Student: The target is a TetR family transcriptional regulator from Moritella.

Target sequence: MPRPKQNEHTREALIEVGIKHISQHGYHGTGIKQILDELKVPKGSFYNYFNSKEAFVAELIEADMHAQAKQMQPLLDNANLNPIEKLRALFEKQRQKYSEQQGKQGCLVASVANDIGNSSELCQQAMQRSVKALNTLLSGLISDAQAQQLIRTDLPAKQLATLMWTAWEGSLIEMKIAGNTDNLTQITDFIFDDILKAS

Starting nanobody sequence: QVQLQESGGGLVQPGGSLRLSCAASGGTFVLAALSWVRQAPGEGREWVSSISLVLGRIFYADSVKGRFTIARDNVKNTLYLLMDSLKSDDTAVYYCAKGVEVEKIEEFDHWGQGTQVTVSS

In silico complex, binder last:
Amino acid sequence: MPRPKQNEHTREALIEVGIKHISQHGYHGTGIKQILDELKVPKGSFYNYFNSKEAFVAELIEADMHAQAKQMQPLLDNANLNPIEKLRALFEKQRQKYSEQQGKQGCLVASVANDIGNSSELCQQAMQRSVKALNTLLSGLISDAQAQQLIRTDLPAKQLATLMWTAWEGSLIEMKIAGNTDNLTQITDFIFDDILKAS
Amino acid sequence: QVQLQESGGGLVQPGGSLRLSCAASGGTFVLAALSWVRQAPGEGREWVSSISLVLGRIFYADSVKGRFTIARDNVKNTLYLLMDSLKSDDTAVYYCAKGVEVEKIEEFDHWGQGTQVTVSS
Repeated sequence: MPRPKQNEHTREALIEVGIKHISQHGYHGTGIKQILDELKVPKGSFYNYFNSKEAFVAELIEADMHAQAKQMQPLLDNANLNPIEKLRALFEKQRQKYSEQQGKQGCLVASVANDIGNSSELCQQAMQRSVKALNTLLSGLISDAQAQQLIRTDLPAKQLATLMWTAWEGSLIEMKIAGNTDNLTQITDFIFDDILKAS
Repeated sequence: QVQLQESGGGLVQPGGSLRLSCAASGGTFVLAALSWVRQAPGEGREWVSSISLVLGRIFYADSVKGRFTIARDNVKNTLYLLMDSLKSDDTAVYYCAKGVEVEKIEEFDHWGQGTQVTVSS
């Protein structure tokens, strides 16, 4: 049955808390009950908002990417930054986010992928769209930086973008193991100051 | 600097068709939604349609659904609006806009100058 305007606020709160729980504990480590209890939402009401846990998580992936896009776009639009400065600013903003979370929350997409990978078509498609958008963004900025001779030009932009993405995701795994975010700066400094450096 | 430039407006008879174009330059658009918004004489701005690569979705206002088609050429970084079965109520200045949000006109961060579409006999 349709609900009044307050249902939209509850739905958004479920999404926000869901992202937190799954980023911290994974898909299998997160129960719907835990999320409802935190928000003090009646247990039976979850299915008024979402058809299934799978549909809920697919929507979390989209909402998380949308929130990231909202934070990234002003940096991408900053005409005073060259492409490498934009890349550094994007990674620094991500580092700040994980640092504020004390390294307890990982990448949402990685957490879902690790637990259910290809067993959910809905989640798989949502993860693929997010990763494609990020890879396209990184490759484009690297290509622009190469055209401006700001970084090495002897390797394809796509290859460098893949290295950056996989190294960053690996560093988030190390962050969760270590229980702090110290290594995130180390990996970004190595990438920007050494790996991308023009020879 | 982000720049959006519309073209393709004009005078058309009811039932006719037009194709609008919006050339986008000077920025990175892969995370943004690109939208068409229209403003009829004496009226406020009305959201028409959006396309978002991040969401993998196309959105239409109910007033144009089934008659208008939005498309994006990612190589040319050009947004299109194919308008069919035009009505006098479609007469407006059509703007191309950029923002992460869909439908929320107040949150769009860049706008073109607009192109006039007039539907009259």

All structures and binding effects discussed here are computed, not measured.

The first variant is V100→Y/E107→Y, numbering sequentially along each chain. In the binder's CDR3 loop, V100 rests against target H66, A69, K70 and Q73, and E107 forms a salt bridge with target K70. What happens?

Tutor: Predicted affinity decreases, so the starting design remains the template, the best design so far and the basis for the next variant. The variant cannot be placed reliably on the target. Tyrosine may crowd the space valine fills, and replacing E107 removes a charge partner for K70, but the two effects cannot be separated.

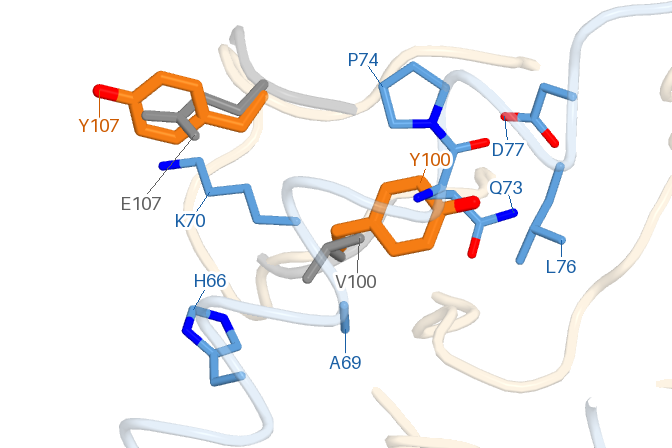
V100→Y/E107→Y laid onto the template's pose near target H66, A69, K70 and Q73, with old side chains gray, new ones orange and target residues blue. Dashes in these pictures mark polar contacts in a single prediction; the description keeps to bonds found in a majority of the models.

Student: What about G56→Q/V100→W? It replaces the same valine, along with a CDR2 glycine that only grazes target R129.

Tutor: This pair is expected to hurt, and no dependable binding geometry emerges. Tryptophan may be too large to sit against the target helix as valine does, though the glutamine could also contribute.

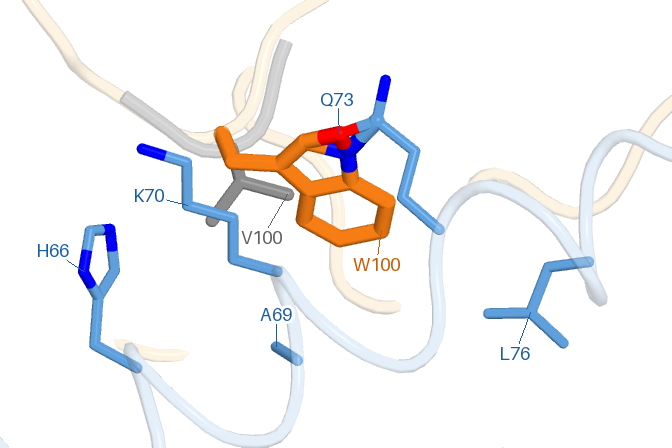
V100→W beside target H66, A69, K70 and Q73.

Student: V100→Y/E101→L changes that valine and its CDR3 neighbor, which makes a salt bridge with target K70. How does it fare?

Tutor: Predicted affinity falls, and the binder's placement is uncertain. Leucine cannot replace the charge pairing. Bulk at position 100 is a recurring suspect, but each aromatic there comes with a second substitution.

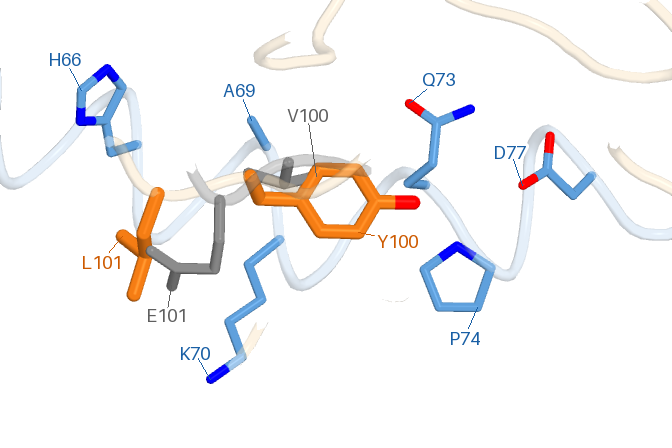
V100→Y/E101→L near target H66, A69, K70 and Q73.

Student: In CDR1, L31 nestles against target A69, M72, L76 and L137. What does L31→I do?

Tutor: It lowers predicted affinity and leaves no trustworthy pose. Isoleucine is as large and as nonpolar as leucine but branches closer to the backbone, which suggests that this hydrophobic patch is selective about shape.

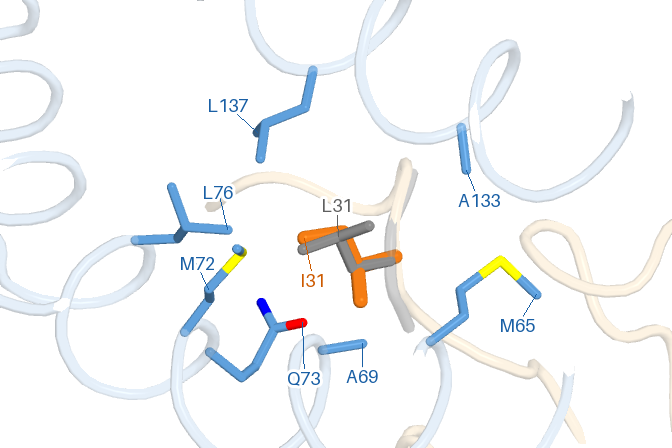
L31→I among target A69, M72, L76 and L137.

Student: And V100→D alone, at the valine touching target H66, A69, K70 and Q73?

Tutor: Predicted affinity decreases. There is no reliable pose to inspect, but the nearby K70 apparently does not make a negative charge welcome. Valine probably supplies a compact nonpolar fit, whereas aspartate would pay to shed its water there.

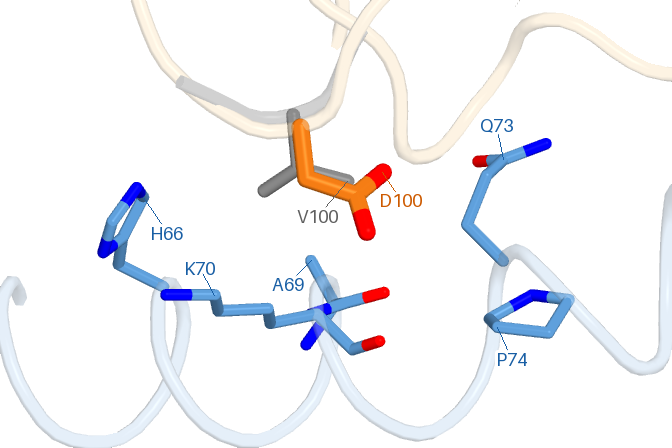
V100→D laid onto the template's pose beside target H66, A69, K70 and Q73.

Student: V30 in CDR1 lies against target T136 and L137. How about V30→R?

Tutor: The substitution is expected to hurt, and the complex is not modelled with confidence. A long, charged arginine is probably a poor replacement for a small nonpolar group next to a target leucine.

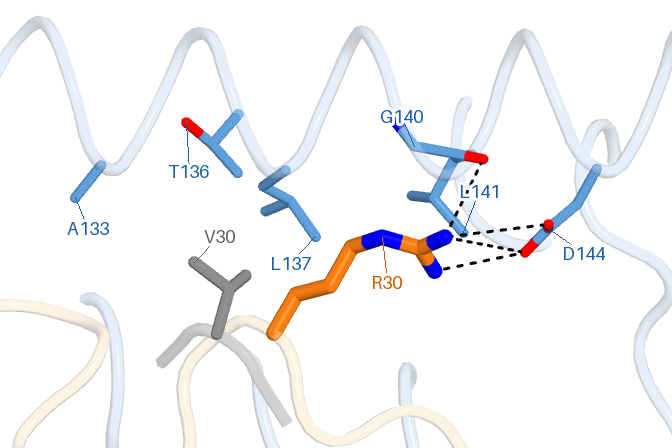
V30→R near target A133, T136, L137 and L141.

Student: T28→D/V100→Y pairs the CDR3 valine substitution with one in CDR1, where T28 touches target L76 and makes a backbone hydrogen bond to Q73. What is the result?

Tutor: Predicted affinity drops. With no settled pose, and tyrosine again at position 100, this says little about aspartate at 28 by itself.

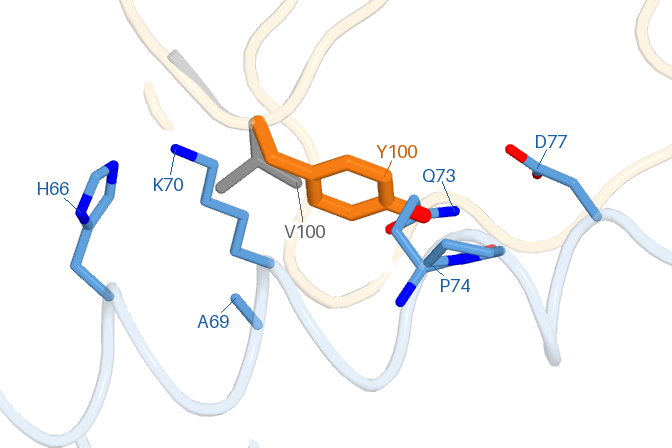
V100→Y laid onto the template's pose near target H66, A69, K70 and Q73.

Student: What does L31→D do at the leucine contacting target A69, M72, L76 and L137?

Tutor: It decreases predicted affinity, and its contacts cannot be assigned reliably. Those nonpolar target side chains offer a carboxylate no partner. Together with the isoleucine result, this suggests that both the hydrophobicity and the shape of leucine matter.

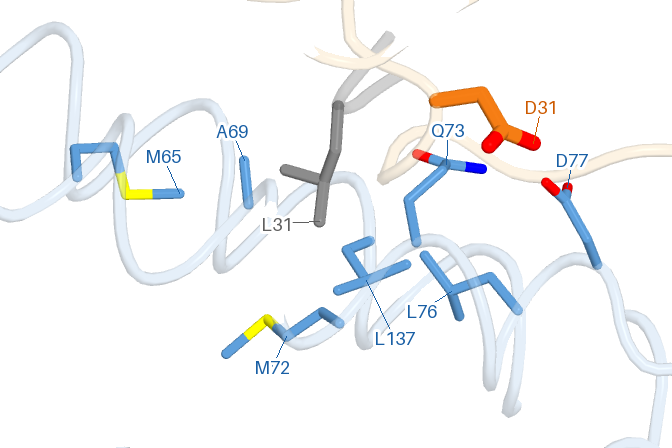
L31→D laid onto the template's pose among target A69, M72, L76 and L137.

Student: Next is T28→N, replacing the threonine that touches target L76 and has the backbone hydrogen bond to Q73. How does it compare?

Tutor: Predicted affinity increases, and this variant becomes the template. N28 keeps both contacts and adds a backbone hydrogen bond to target D77, while binder L31 gains contact with target M65 and A133. Asparagine readily adopts backbone shapes that are awkward for threonine, so it may help CDR1 settle against the helices.

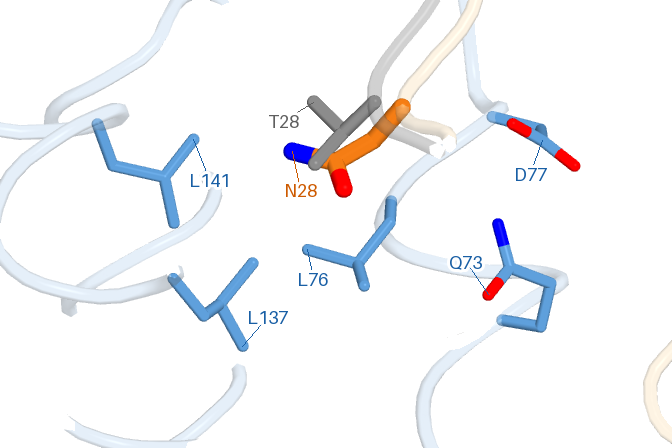
T28→N beside target Q73, L76 and D77.

Student: Binder L31 now touches target M65, A69, M72, A133 and L137, and binder E107 still pairs with target K70. What about L31→D/E107→V?

Tutor: Predicted affinity decreases sharply, with no credible placement of the binder. The variant puts a charge at a hydrophobic contact and removes a salt bridge partner. L31→D is unfavorable alone, but on a different template, so the larger loss cannot simply be assigned to E107→V.

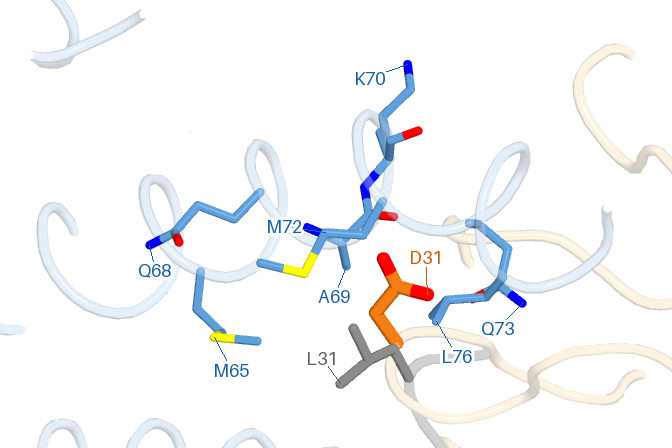
L31→D laid onto the template's pose near target M65, A69, M72 and L76.

Student: Binder N28 has backbone hydrogen bonds to target Q73 and D77 and leans on L76. What happens with N28→G?

Tutor: It is expected to hurt greatly, and the binding geometry becomes uncertain. Glycine can still make backbone hydrogen bonds, but it has no side chain and may leave the loop too flexible to hold them.

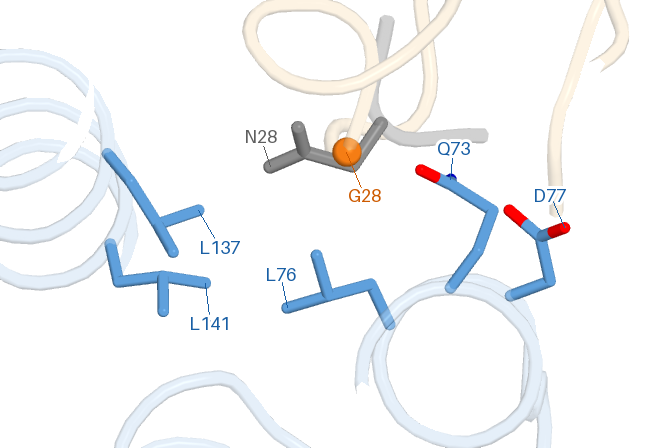
N28→G near target Q73, L76 and D77.

Student: In CDR3, K98 forms a salt bridge with target D77. How does K98→T fare?

Tutor: Predicted affinity goes down. T98 makes no lasting target contact. Binder H110 gains a hydrogen bond to D77, but binder V2 loses its contact with that aspartate, N28 loses its backbone bond to it, and L31 loses target M65. Lysine's reach and charge probably help organize this part of the interface.

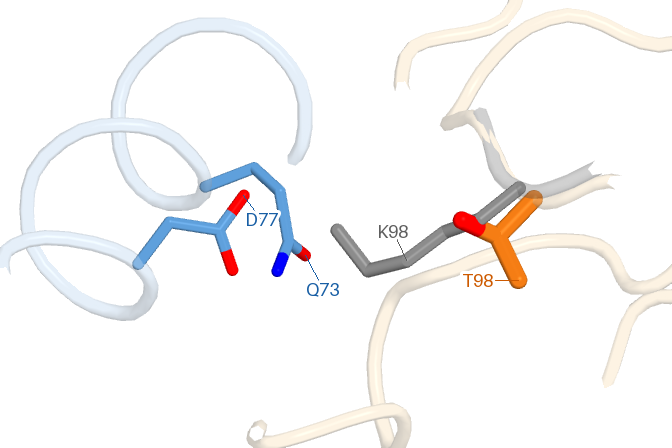
K98→T with target Q73 and D77.

Student: G27 in CDR1 only brushes target D77. What does G27→R do?

Tutor: It brings a large decrease in predicted affinity, with no dependable pose. Although arginine could in principle pair with D77, the loop may need glycine's small size or backbone freedom here.

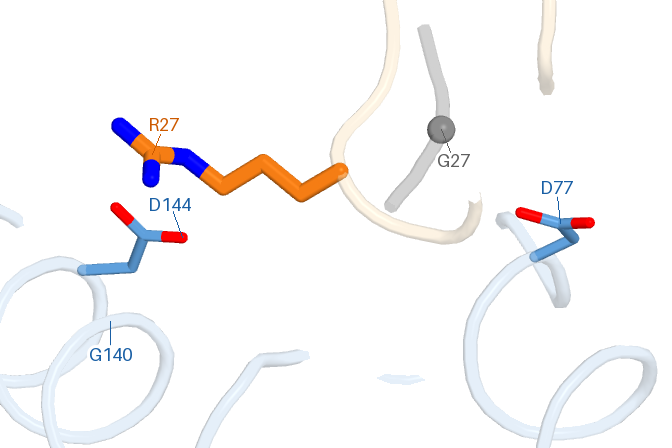
G27→R laid onto the template's pose near target D77, G140 and D144.

Student: And N28→P, at the asparagine contacting target Q73, L76 and D77?

Tutor: Predicted affinity falls steeply, and the binder's position is unresolved. Proline has no backbone NH to donate and restricts the chain's shape, either of which could disrupt the hydrogen bonding around position 28.

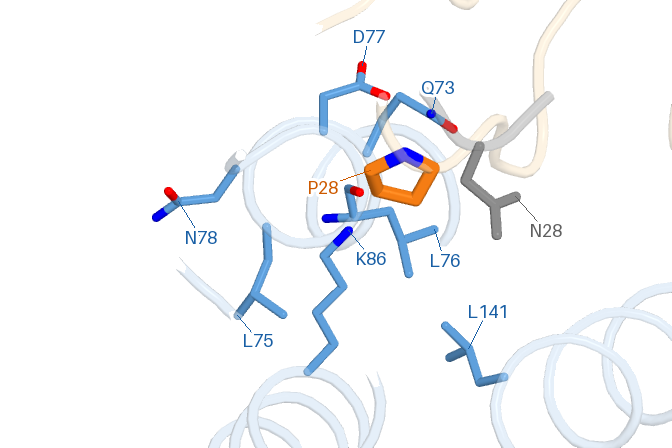
N28→P laid onto the template's pose beside target Q73, L76 and D77.

Student: S52→D/L55→Y changes CDR2. S52 has no persistent target contact, and L55 just reaches target R129. What is the outcome?

Tutor: The pair is expected to help, and both substitutions join N28 in the template. Y55 lies against target E62, M65 and R129 and hydrogen-bonds to S130, while D52 makes no steady contact. Binder V54 gains target A133, and binder D109 no longer sits close to the like-charged target D77. Tyrosine's broad ring and hydroxyl offer a plausible explanation, but no variant separates the two substitutions.

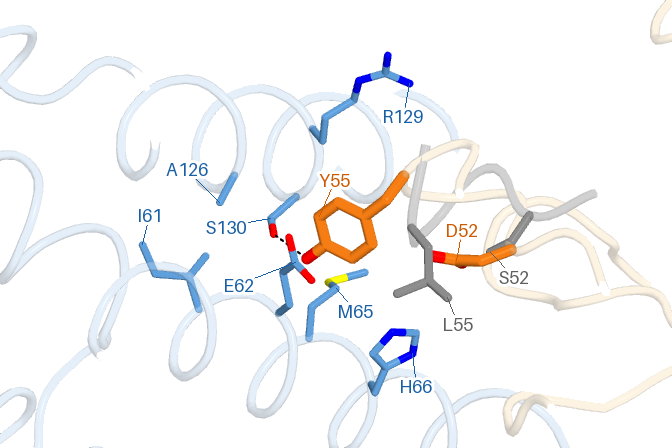
S52→D/L55→Y near target E62, M65, R129 and S130.

Student: What about V54→M, at the CDR2 valine now touching target A133?

Tutor: Predicted affinity rises, so M54 is carried into the template. It contacts target M65 and H66 instead, perhaps because its longer, flexible side chain can reach along that helix. Binder K98 gains a hydrogen bond to target Q73, and binder E101 adds packing against target K70. There are losses too: the binder's N28, L31 and Y55 give up the backbone bond to Q73, the contact with M72 and the contact with M65, respectively. The benefit may reflect this wider rearrangement.

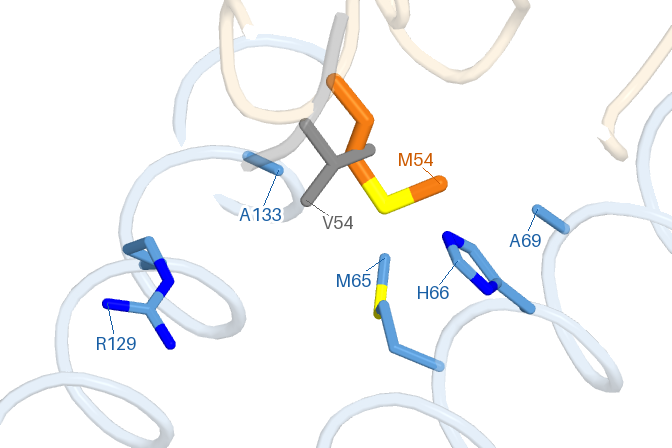
V54→M beside target M65, H66 and A133.

Student: In this template, N28 touches target L76 and keeps its backbone hydrogen bond to D77. How does N28→H compare?

Tutor: Predicted affinity decreases, so asparagine stays. H28 trades those contacts for a backbone hydrogen bond to target Q73 and contact with L141. Binder L31 regains target M72 but loses A133, binder H110 replaces V2 against target D77, and binder M54 loses target H66. The larger ring seems to shift the binder into a less favorable seating.

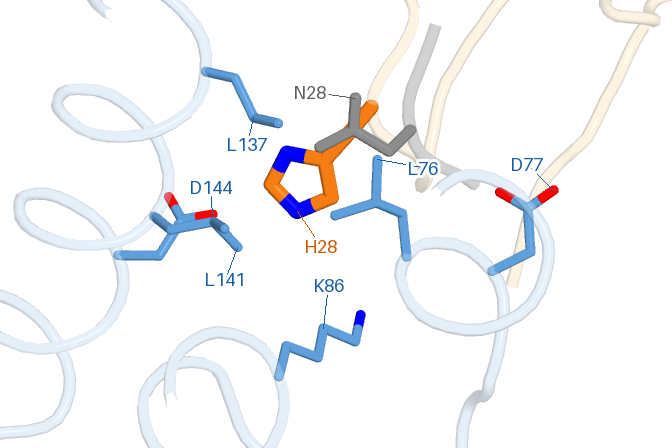
N28→H near target L76, D77 and L141.

Student: What happens with G27→Y, at the CDR1 glycine that skims target D77?

Tutor: It is expected to hurt a great deal. Y27 reaches target K86, L141 and D144 and hydrogen-bonds to D144, but binder N28 loses its backbone bond to target D77, and binder V30 loses target L137. As with arginine, a large side chain here may distort CDR1, at a cost the new contacts do not repay.

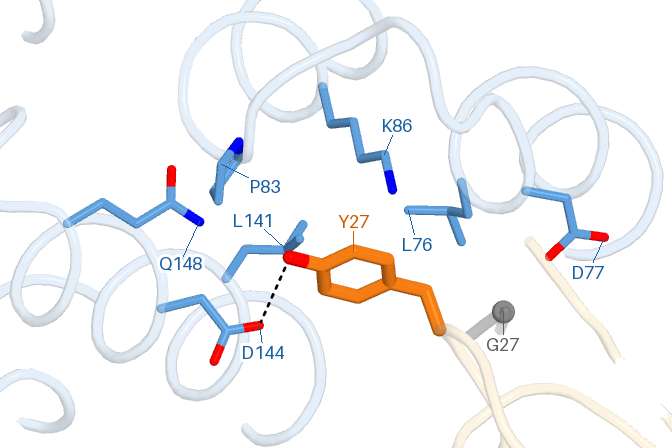
G27→Y with target D77, K86, L141 and D144.

Student: Which design is best overall?

Tutor: The one carrying T28→N/S52→D/V54→M/L55→Y. Its predicted affinity is far higher than that of the starting design, and its interface is modelled with moderate confidence.

Final sequence: QVQLQESGGGLVQPGGSLRLSCAASGGNFVLAALSWVRQAPGEGREWVSSIDLMYGRIFYADSVKGRFTIARDNVKNTLYLLMDSLKSDDTAVYYCAKGVEVEKIEEFDHWGQGTQVTVSS

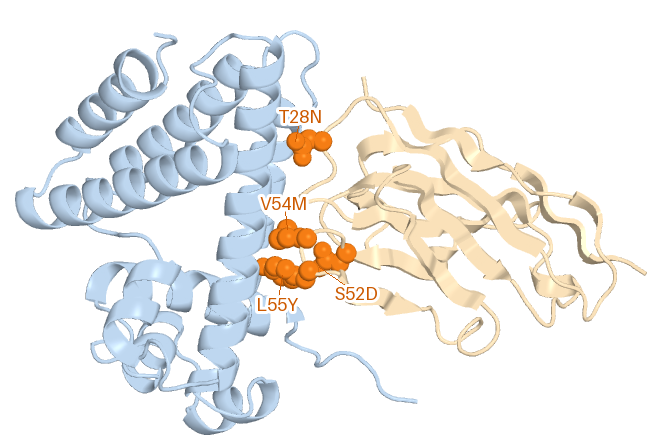
The whole final complex, with the target pale blue, the binder pale orange and the side chains that differ from the start as orange spheres.

Student: So what does this target want from a binder?

Tutor: The predictions favor well-fitted nonpolar side chains against its helices, supported by polar contacts. In CDR1, that means V30 against target T136 and L137, and L31 against target M65, A69, A133 and L137. Glycine at 27 and asparagine at 28 appear to suit the loop's shape beside target L76 and D77.

In CDR2, they favor a flexible methionine at 54 against target M65 and H66, and tyrosine at 55 against target E62, R129 and S130. That tyrosine is only assessed together with D52, whose own value is unclear, as it ends up near the like-charged E62. Binder R57 pairs with E62 too, though it lies near the positive target R129.

In CDR3, they favor a compact valine at 100 and lysine at 98 for target Q73 and D77. The glutamates at 101 and 107 pair with target K70 and seem worth keeping, although neither is changed alone.

The predictions disfavor large residues at 27; glycine, proline or histidine at 28; arginine at 30; isoleucine at 31; threonine at 98; aspartate at 31 or 100; and probably aromatics at 100. Added contacts are expected to help only when they outweigh what they disturb elsewhere.